Side-chain edits in a nanobody modelled against RsmG

The target is ribosomal RNA small subunit methyltransferase G (RsmG) from Sphingomonas.

Target sequence: MTEDQAQSWIEERFGQGVLTQCQRLVRLILEESERQNLISPASREQIWARHVVDSLQLALFSEQSGAWLDVGTGGGFPGMVVALCRSGDRTVLVEPRRKRADFLSDMAGKLGISERVVVHQSRVQVVRTQARFISARAVSDIEALFAMAQHCTIAETRWLLPRGTLTSLEIDDLAARWSFMFHVEQSVSDSRSSIAIFDQVKRK

Starting nanobody, numbered sequentially like the target: DVQLQASGGGSVQAGGSLRLSCVASQNLLSLDYIGWYRQVPGSQRERVALIVGDLIFIAGSVEGRFTISRDNAKNSIYLQMNNLKPEDSAVYYCRAYLDGSYWGQGTQVTVSS

Backbone model:
């Protein structure tokens, strides 16, 4: 997906209003990246595909209303981006680094979404929100993520995890200790990547 | 940033035992998780054992043979490896997660038939 294709994809699926807000978000992130590490230098030239579309595609699998929890949001991916198209729903961003958390709060204000975006400068273990949707892009171990965030779940919670390649062996190993429903959607931003979707996750 | 120093690797005959150690530069309770991974040349690193808060996860391939433990006073974790098999030969890495992944330098384990 090229950078122009990424912007066209956003407009076609979410409209010009969401695209305009994404353009503001990209500008703000690129400016702040001069002062702190929000995205890798290698991915800056592909920010629309590798970060914005990679985040926003999660909204295609989360049409029910309800709170969104983004664990380890970093520069606001995926949670801040998803919040742009989830008016009426609360989005909780968890980021332990103060400088990143301060920037995320400032960005929410500049995007006009502070009324529905809450930034927690903390580790997810101490967060007390009950989430309909949980996303995490920065946490690479799914079992660790389940263990750290299970207290934020309800019966209907869906986990939306943008991941690289997942193997059946990894899923079978997880199923030895956790019950869940699971399926995979192909990423639109990178054909070698997938979105791992988990429902009804419980420790056995 | 978290710095990790792994040690305790070596050569042993099948059926033998080894104990790996990993010292972290900060308190283990401040980490989201910490554990052991291993890598055979040409393969991806695989998780061997993991500590997440009070929970312990052991890979099925080593369950019953390997035990992970920690000593919070020494900022250290350990991997006790019993009844070693040639297929356990790999470079063993400790990994900590806080705001990203931090890896130790690895220690070679070689199990001969």
């Amino acid at each position: 997906m090229t950078e122009d294709q990424a912007q066209s994809w956003i407009e076609e699926r979410f409209g010009q209003g969401v695209l305009t807000q994404c353009q503001r978000l990209v500008r703000l992130i690129l400016e702040e990246s001069e002062r702190q590490n929000l995205i890798s230098p290698a991915s800056r030239e592909q920010i629309w595909a590798r970060h914005v579309v990679d985040s926003l595609q999660l909204a295609l699998f989360s049409e029910q209303s309800g709170a969104w929890l983004d664990v380890g949001t970093g520069g606001g991916f995926p949670g801040m981006v998803v919040a742009l198209c989830r008016s009426g729903d609360r989005t909780v961003l968890v980021e332990p680094r103060r400088k990143r958390a301060d920037f995320l709060s400032d960005m929410a204000g500049k995007l006009g979404i502070s009324e529905r975006v809450v930034v927690h400068q903390s580790r997810v273990q101490v967060v007390r929100t009950q989430a309909r949707f949980i996303s995490a892009r920065a946490v690479s171990d799914i079992e660790a993520l389940f263990a750290m965030a299970q207290h934020c779940t309800i019966a209907e919670t869906r986990w939306l995890l943008p991941r690289g390649t997942l193997t059946s062996l990894e899923i079978d190993d997880l199923a030895a200790r956790w019950s869940f429903m699971f399926h995979v959607e192909q990423s639109v931003s990178d054909s070698r990547s997938s979105i791992a979707i988990f429902d009804q996750v419980k420790r056995k | 940033d978290v710095q990790l120093q792994a040690s305790g690797g070596g050569s042993v005959q099948a059926g033998g035992s080894l104990r790996l150690s990993c010292v972290a530069s900060q308190n283990l309770l401040s980490l989201d998780y910490i554990g052991w991974y291993r890598q055979v040349p040409g393969s991806q690193r695989e998780r061997v054992a993991l500590i997440v808060g009070d929970l312990i996860f052991i890979a099925g391939s080593v369950e019953g043979r390997f035990t992970i433990s920690r000593d919070n006073a020494k900022n250290s974790i350990y991997l006790q490896m019993n009844n070693l098999k040639p297929e356990d030969s790999a470079v063993y890495y400790c990994r900590a997660y806080l705001d990203g992944s931090y890896w130790g330098q690895g220690t070679q384990v070689t199990v001969s038939s």

All structures, and all gains, losses and neutral effects described here, are computed estimates rather than measurements.

Step 1 combines Val52→Ile, Phe57→Glu and Ile58→Asp in CDR2, and the modelled interaction becomes far weaker than that of the starting design, the initial reference. Originally, Val52 rests on the target's Ala144 and Ala147, Phe57 lies against Glu143, Ala147 and Arg177, and Ile58 grazes Arg177. The variant has no reliable placement. Replacing an aromatic ring with a carboxylate beside the target's Glu143 plausibly sacrifices packing and adds repulsion.

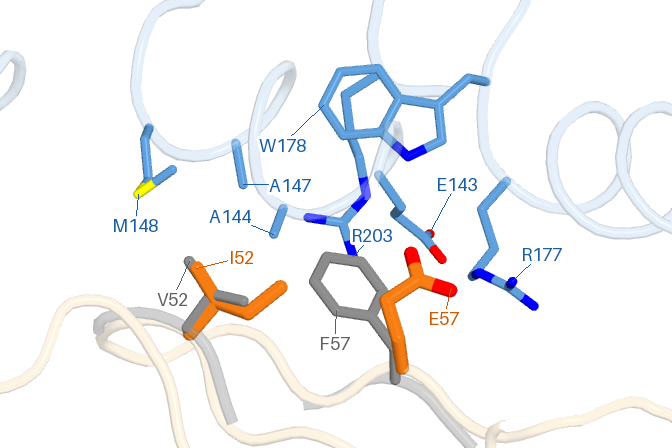
Phe57→Glu and Val52→Ile, laid onto the earlier pose near target Glu143, Ala144 and Ala147, with old side chains gray, new ones orange and target residues blue. Dashes in these pictures mark polar contacts in a single prediction; the text counts only contacts that most of the models share.

Step 2 pairs Leu31→Asp in CDR1 with Val52→Ile, and is expected to hurt greatly. Leu31 had hydrogen-bonded to the target's Arg123 through its backbone, which aspartate could also do, yet the binding geometry becomes uncertain. The recurrence of Ile52 suggests limited room against the target's alanines, although that edit is never tested alone.

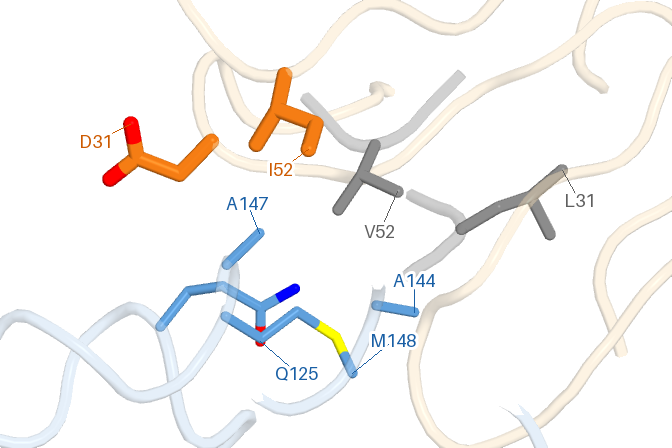
Val52→Ile and Leu31→Asp, with target Gln125, Ala144, Ala147 and Met148.

With Asp32→Tyr in CDR1 and Tyr97→Met in CDR3, step 3 weakens the modelled interaction. In the reference, Asp32 forms a salt bridge with the target's Arg123, hydrogen-bonds to Gln125 and touches Met148, while the binder's Tyr97 bonds to the Ala138 backbone and covers Val139. The edits remove a charge and a hydrogen-bond donor, but no dependable pose remains to show which matters.

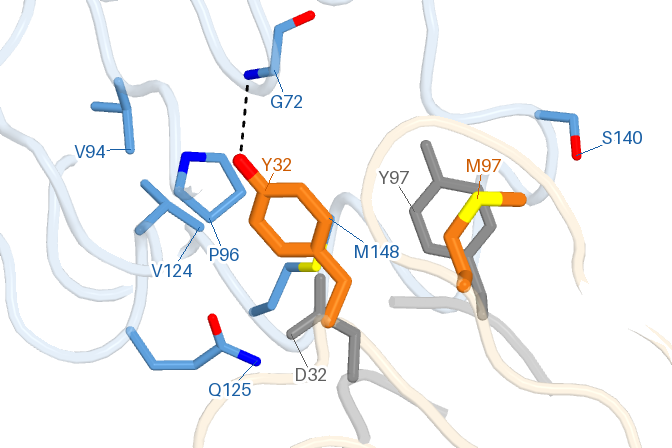
Asp32→Tyr and Tyr97→Met, with target Pro96, Gln125, Ser140 and Met148.

Step 4 introduces Ser30→Gly and Asp32→Asn in CDR1 and Ser101→Ala in CDR3, and predicted binding falls sharply. The two serines had only brushed the target's Arg123 and Ser140, respectively. Asparagine keeps the shape of aspartate without its charge, so losing the Arg123 salt bridge may explain why this variant cannot be placed with confidence.

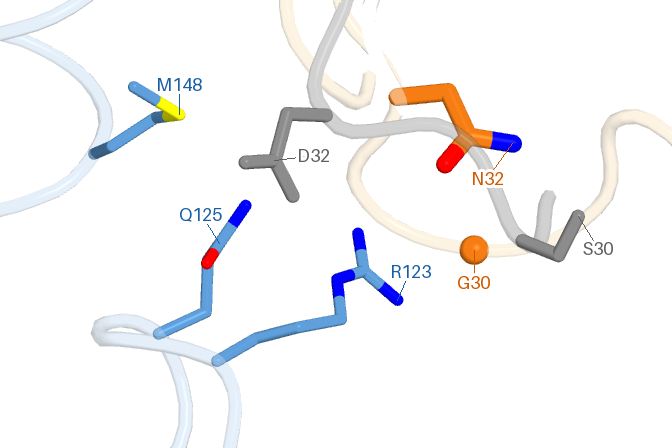
Asp32→Asn and Ser30→Gly, laid onto the earlier pose near target Arg123, Gln125 and Met148.

In step 5, Gly53→Asp in CDR2 and Asp99→Gly in CDR3 are together expected to help. Position 53, previously without a steady partner, now forms a salt bridge with the target's Arg123. Position 99 trades its salt bridge and packing with the target's Arg97 for a backbone hydrogen bond, while the binder's Leu50 and Leu98 settle on Ala144 and Pro96. Glycine's flexibility may let the loop fit more closely. This variant becomes the reference.

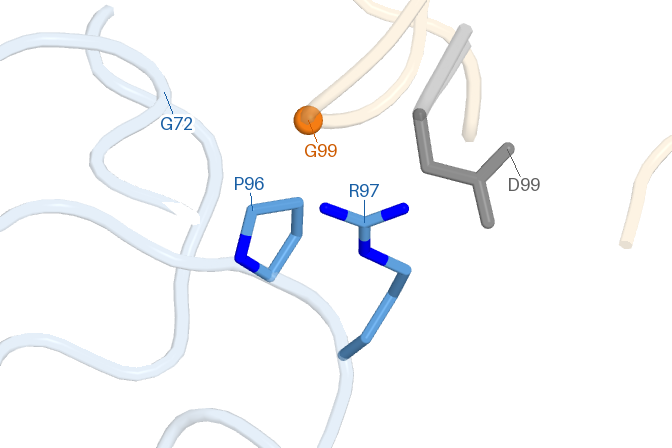
Asp99→Gly, with target Gly72, Pro96 and Arg97.

Step 6 makes Val52→Tyr and Leu55→Phe in CDR2, and the modelled interaction gets much weaker. Val52 had fitted against the target's Ala144 and Ala147, with Leu55 just reaching Ala147 and Arg203. No credible pose survives, perhaps because two aromatic rings crowd the target helix.

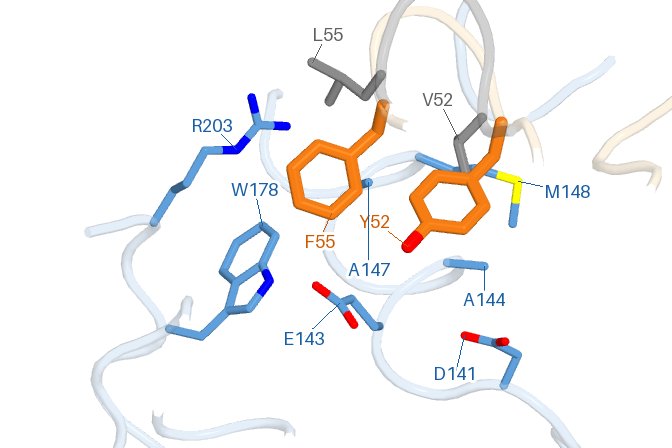
Val52→Tyr and Leu55→Phe, with target Ala144, Ala147 and Arg203.

The CDR1 edits of step 7, Leu29→Tyr and Ser30→Glu, leave the modelled interaction essentially unchanged. Both positions skim the target's Arg123 before and after, so the added charge finds no firm partner, and the binder's Leu31 loses its backbone bond to that arginine. The reference is retained.

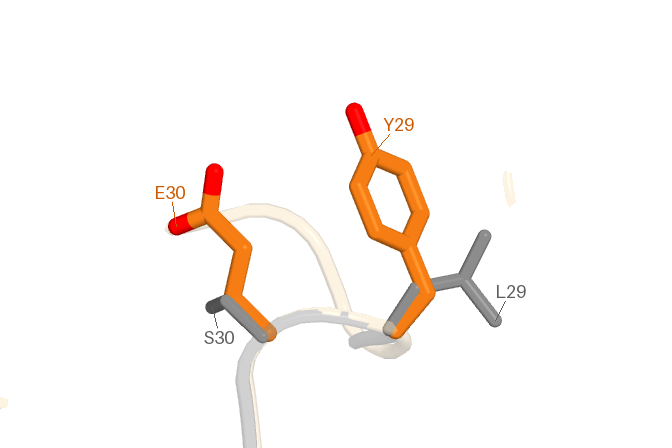
Leu29→Tyr and Ser30→Glu, with no target residue near enough to be drawn.

Step 8, comprising Ser30→Leu, Asp32→Thr and Tyr33→Leu in CDR1, is expected to hurt severely. Ser30 was peripheral, but Asp32 paired with the target's Arg123, and Tyr33 spread across Asp141, Ala144 and Met148. Removing both the charge and the broad ring may be why the pose becomes unreliable.

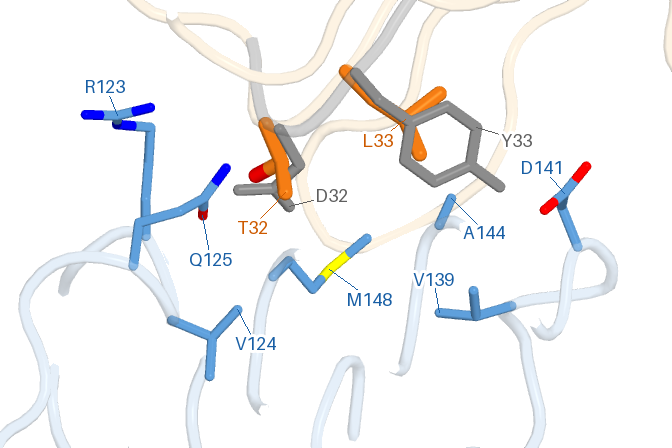
Asp32→Thr and Tyr33→Leu, with target Arg123, Asp141, Ala144 and Met148.

Step 9 places Tyr97→Glu and Gly100→Glu in CDR3, and the modelled interaction gets stronger. The binder's Glu97 gives up the tyrosine's packing on Val139 and Met148 and makes only slight contact with the target. Glu100, however, forms salt bridges with the target's Arg97 and Arg100, where glycine had hardly reached. This charge pairing appears to outweigh the lost packing and the lost backbone bonds of the binder's Leu31 and Gly99. Both edits enter the reference.

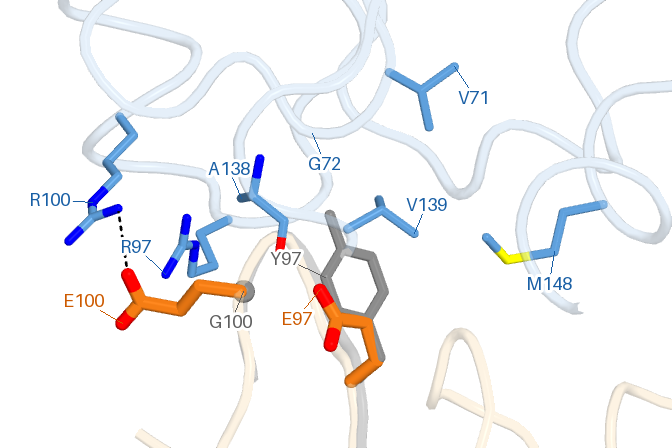
Tyr97→Glu and Gly100→Glu, with target Arg97, Arg100, Val139 and Met148.

Two further CDR3 edits, Leu98→Val and Tyr102→Gln, make up step 10 and are expected to hurt. Leu98 had packed against the target's Pro96 and Tyr102 had hydrogen-bonded to its Arg97. Neither replacement holds a steady contact, probably because both are shorter, and new bonds to the target's Ser140 do not compensate.

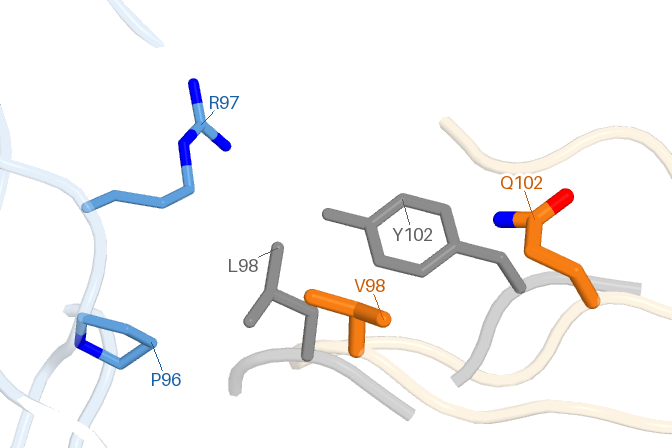
Leu98→Val and Tyr102→Gln, with target Pro96 and Arg97.

Step 11 brings Asp32→Met in CDR1 with Ile56→Thr and Ile58→Tyr in CDR2, strengthening the modelled interaction. Met32 loses the backbone bond to the target's Gln125 but packs on Val139 as well as Met148, a nonpolar surface suited to its flexible chain. Position 56 stays out of contact and position 58 still only grazes Arg177. Unlike in the earlier edits at position 32, the binder now has Asp53 available for Arg123, which may make Asp32 dispensable. All three edits are carried forward.

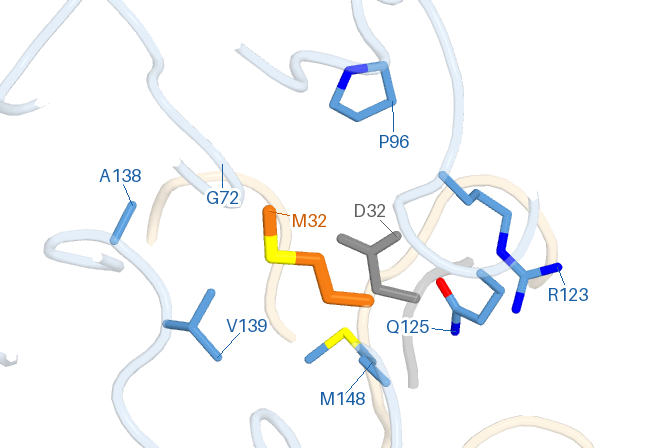
Asp32→Met, with target Gln125, Val139 and Met148.

After Asp54→Glu in CDR2 and Leu98→Asp in CDR3, step 12 gives a far weaker modelled interaction. Asp98 exchanges leucine's packing and backbone bond with the target's Arg97 for a salt bridge, while position 54 has no steady partner in either form. Elsewhere, the binder's Leu50, Val52 and Glu97 lose their packing on Ala144, Ala147 and Val139. This suggests a shifted fit, which the contacts at the edited positions do not explain.

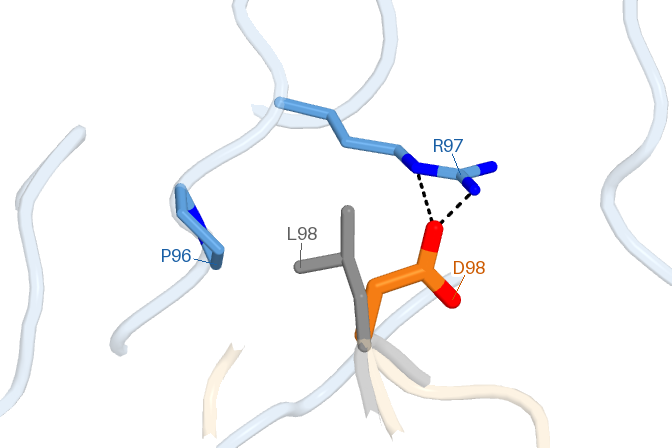
Leu98→Asp, with target Pro96 and Arg97.

Step 13 applies Leu50→Ile and Leu55→Trp to CDR2, and is expected to hurt considerably. Ile50 keeps leucine's contact with the target's Ala144 but not with Glu143, while Trp55 presses on Ala147, which leucine had only brushed. The binder's Met32 leaves Val139 and its Glu97 loses hydrogen bonds to Ser140, so the altered shapes may displace the other loops.

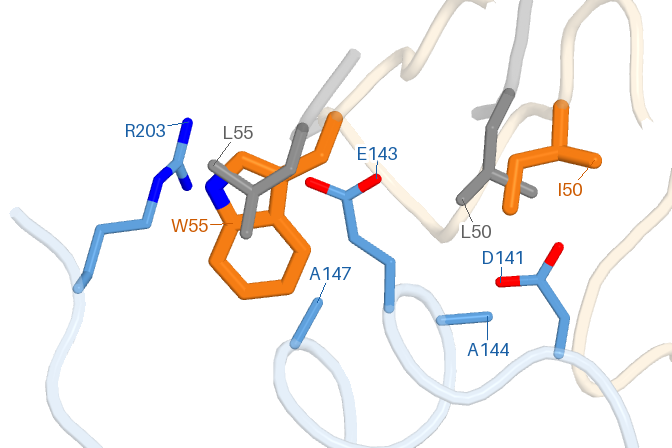
Leu55→Trp and Leu50→Ile, with target Glu143, Ala144 and Ala147.

In step 14, Ile34→Met in CDR1, Leu55→Gln in CDR2 and Leu98→Asp in CDR3 make the modelled interaction stronger. Position 34 has no steady target contact before or after. The Gln55 amide turns a glancing contact into a hydrogen bond to the backbone of the target's Ala147. Asp98 again forms a salt bridge with the target's Arg97, this time keeping the backbone bond. Since it also appeared in step 12, its value seems to depend on the accompanying edits. The variant becomes the reference.

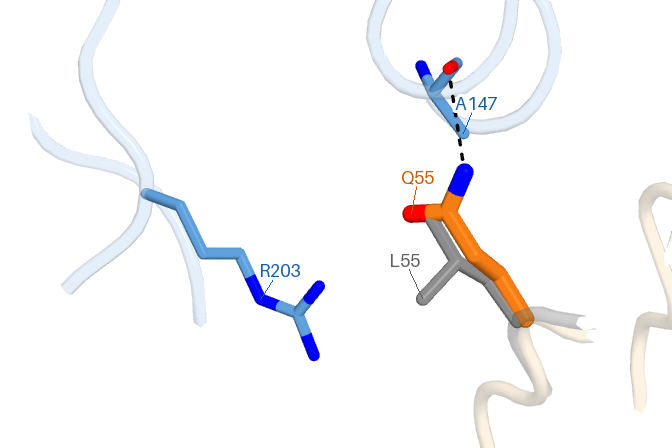
Leu55→Gln, with target Ala147 and Arg203.

Step 15 combines Tyr33→Phe, Gln55→Leu and Gly99→Asp, one in each CDR, and the modelled interaction weakens. Phe33 preserves packing on the target's Asp141 and Ala144, but Leu55 can only rest against Ala147, without the hydrogen bond. Where glycine barely met Ala138, Asp99 gains salt bridges with the target's Arg97 and Arg100, yet also approaches its like-charged Glu95, and the binder's Asp98 loses its backbone bond. These costs may exceed the gain.

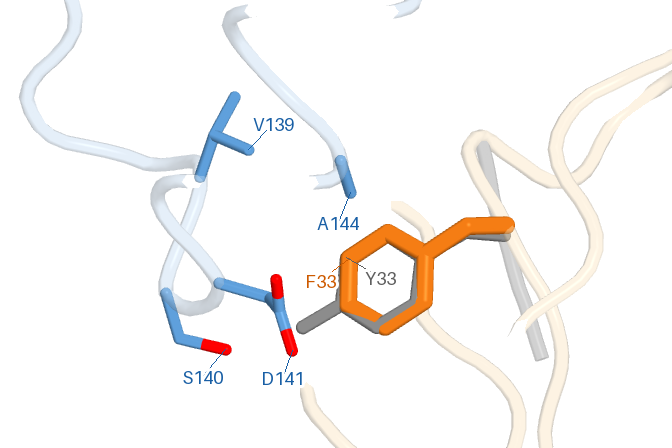
Tyr33→Phe, with target Ser140, Asp141 and Ala144.

Step 16, with Leu31→Val in CDR1 and Phe57→Tyr in CDR2, is expected to hurt greatly. Position 31 remains marginal to the target's Arg123. Tyr57 keeps phenylalanine's packing on Glu143, Ala147 and Arg203 and gains a hydrogen bond to Arg203, but loses Trp178. The bonds from Gln55 to the Ala147 backbone and from the Asp98 backbone to the target's Arg97 also disappear, suggesting that the added hydroxyl may disturb the wider fit.

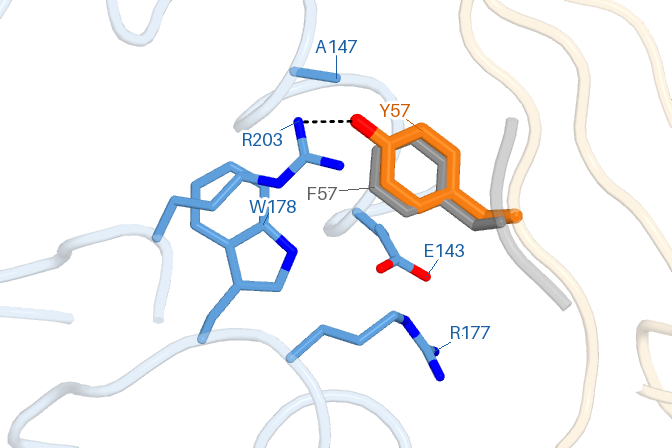
Phe57→Tyr, with target Glu143, Ala147, Trp178 and Arg203.

The best design overall is that of step 14, with a confidently modelled interface and far stronger predicted binding than the start.

Its sequence is: DVQLQASGGGSVQAGGSLRLSCVASQNLLSLMYMGWYRQVPGSQRERVALIVDDQTFYAGSVEGRFTISRDNAKNSIYLQMNNLKPEDSAVYYCRAEDGESYWGQGTQVTVSS

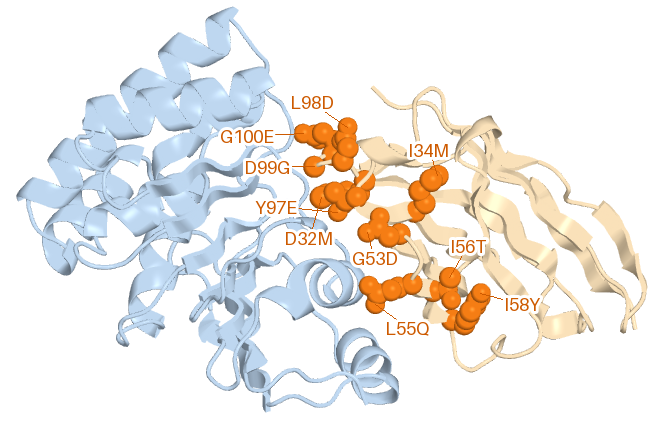
The final complex, with the target pale blue, the binder pale orange and side chains differing from the start as orange spheres.

The predictions favor a close, largely nonpolar fit around the target's Val139 and the helix bearing Ala144, Ala147 and Met148. The binder supplies this through flexible Met32, aromatic Tyr33 and Phe57, and aliphatic Leu50 and Val52. Around it, they favor matched charges: binder Asp53 against target Arg123, Asp98 against Arg97, and framework Arg47 against Asp141 and Glu143. Glu100 also met the target's Arg97 and Arg100 when introduced, although this is not among the main final contacts. Hydrogen bonds from binder Gln55 to the Ala147 backbone, Glu97 to Ser140 and the Tyr58 backbone to Arg177 complete the interface.

The predictions argue against enlarging binder position 52, placing aromatic rings at 55, replacing Phe57, or restoring an acid at 99 near the target's Glu95. Because every step combined edits, these preferences remain inferences about individual residues.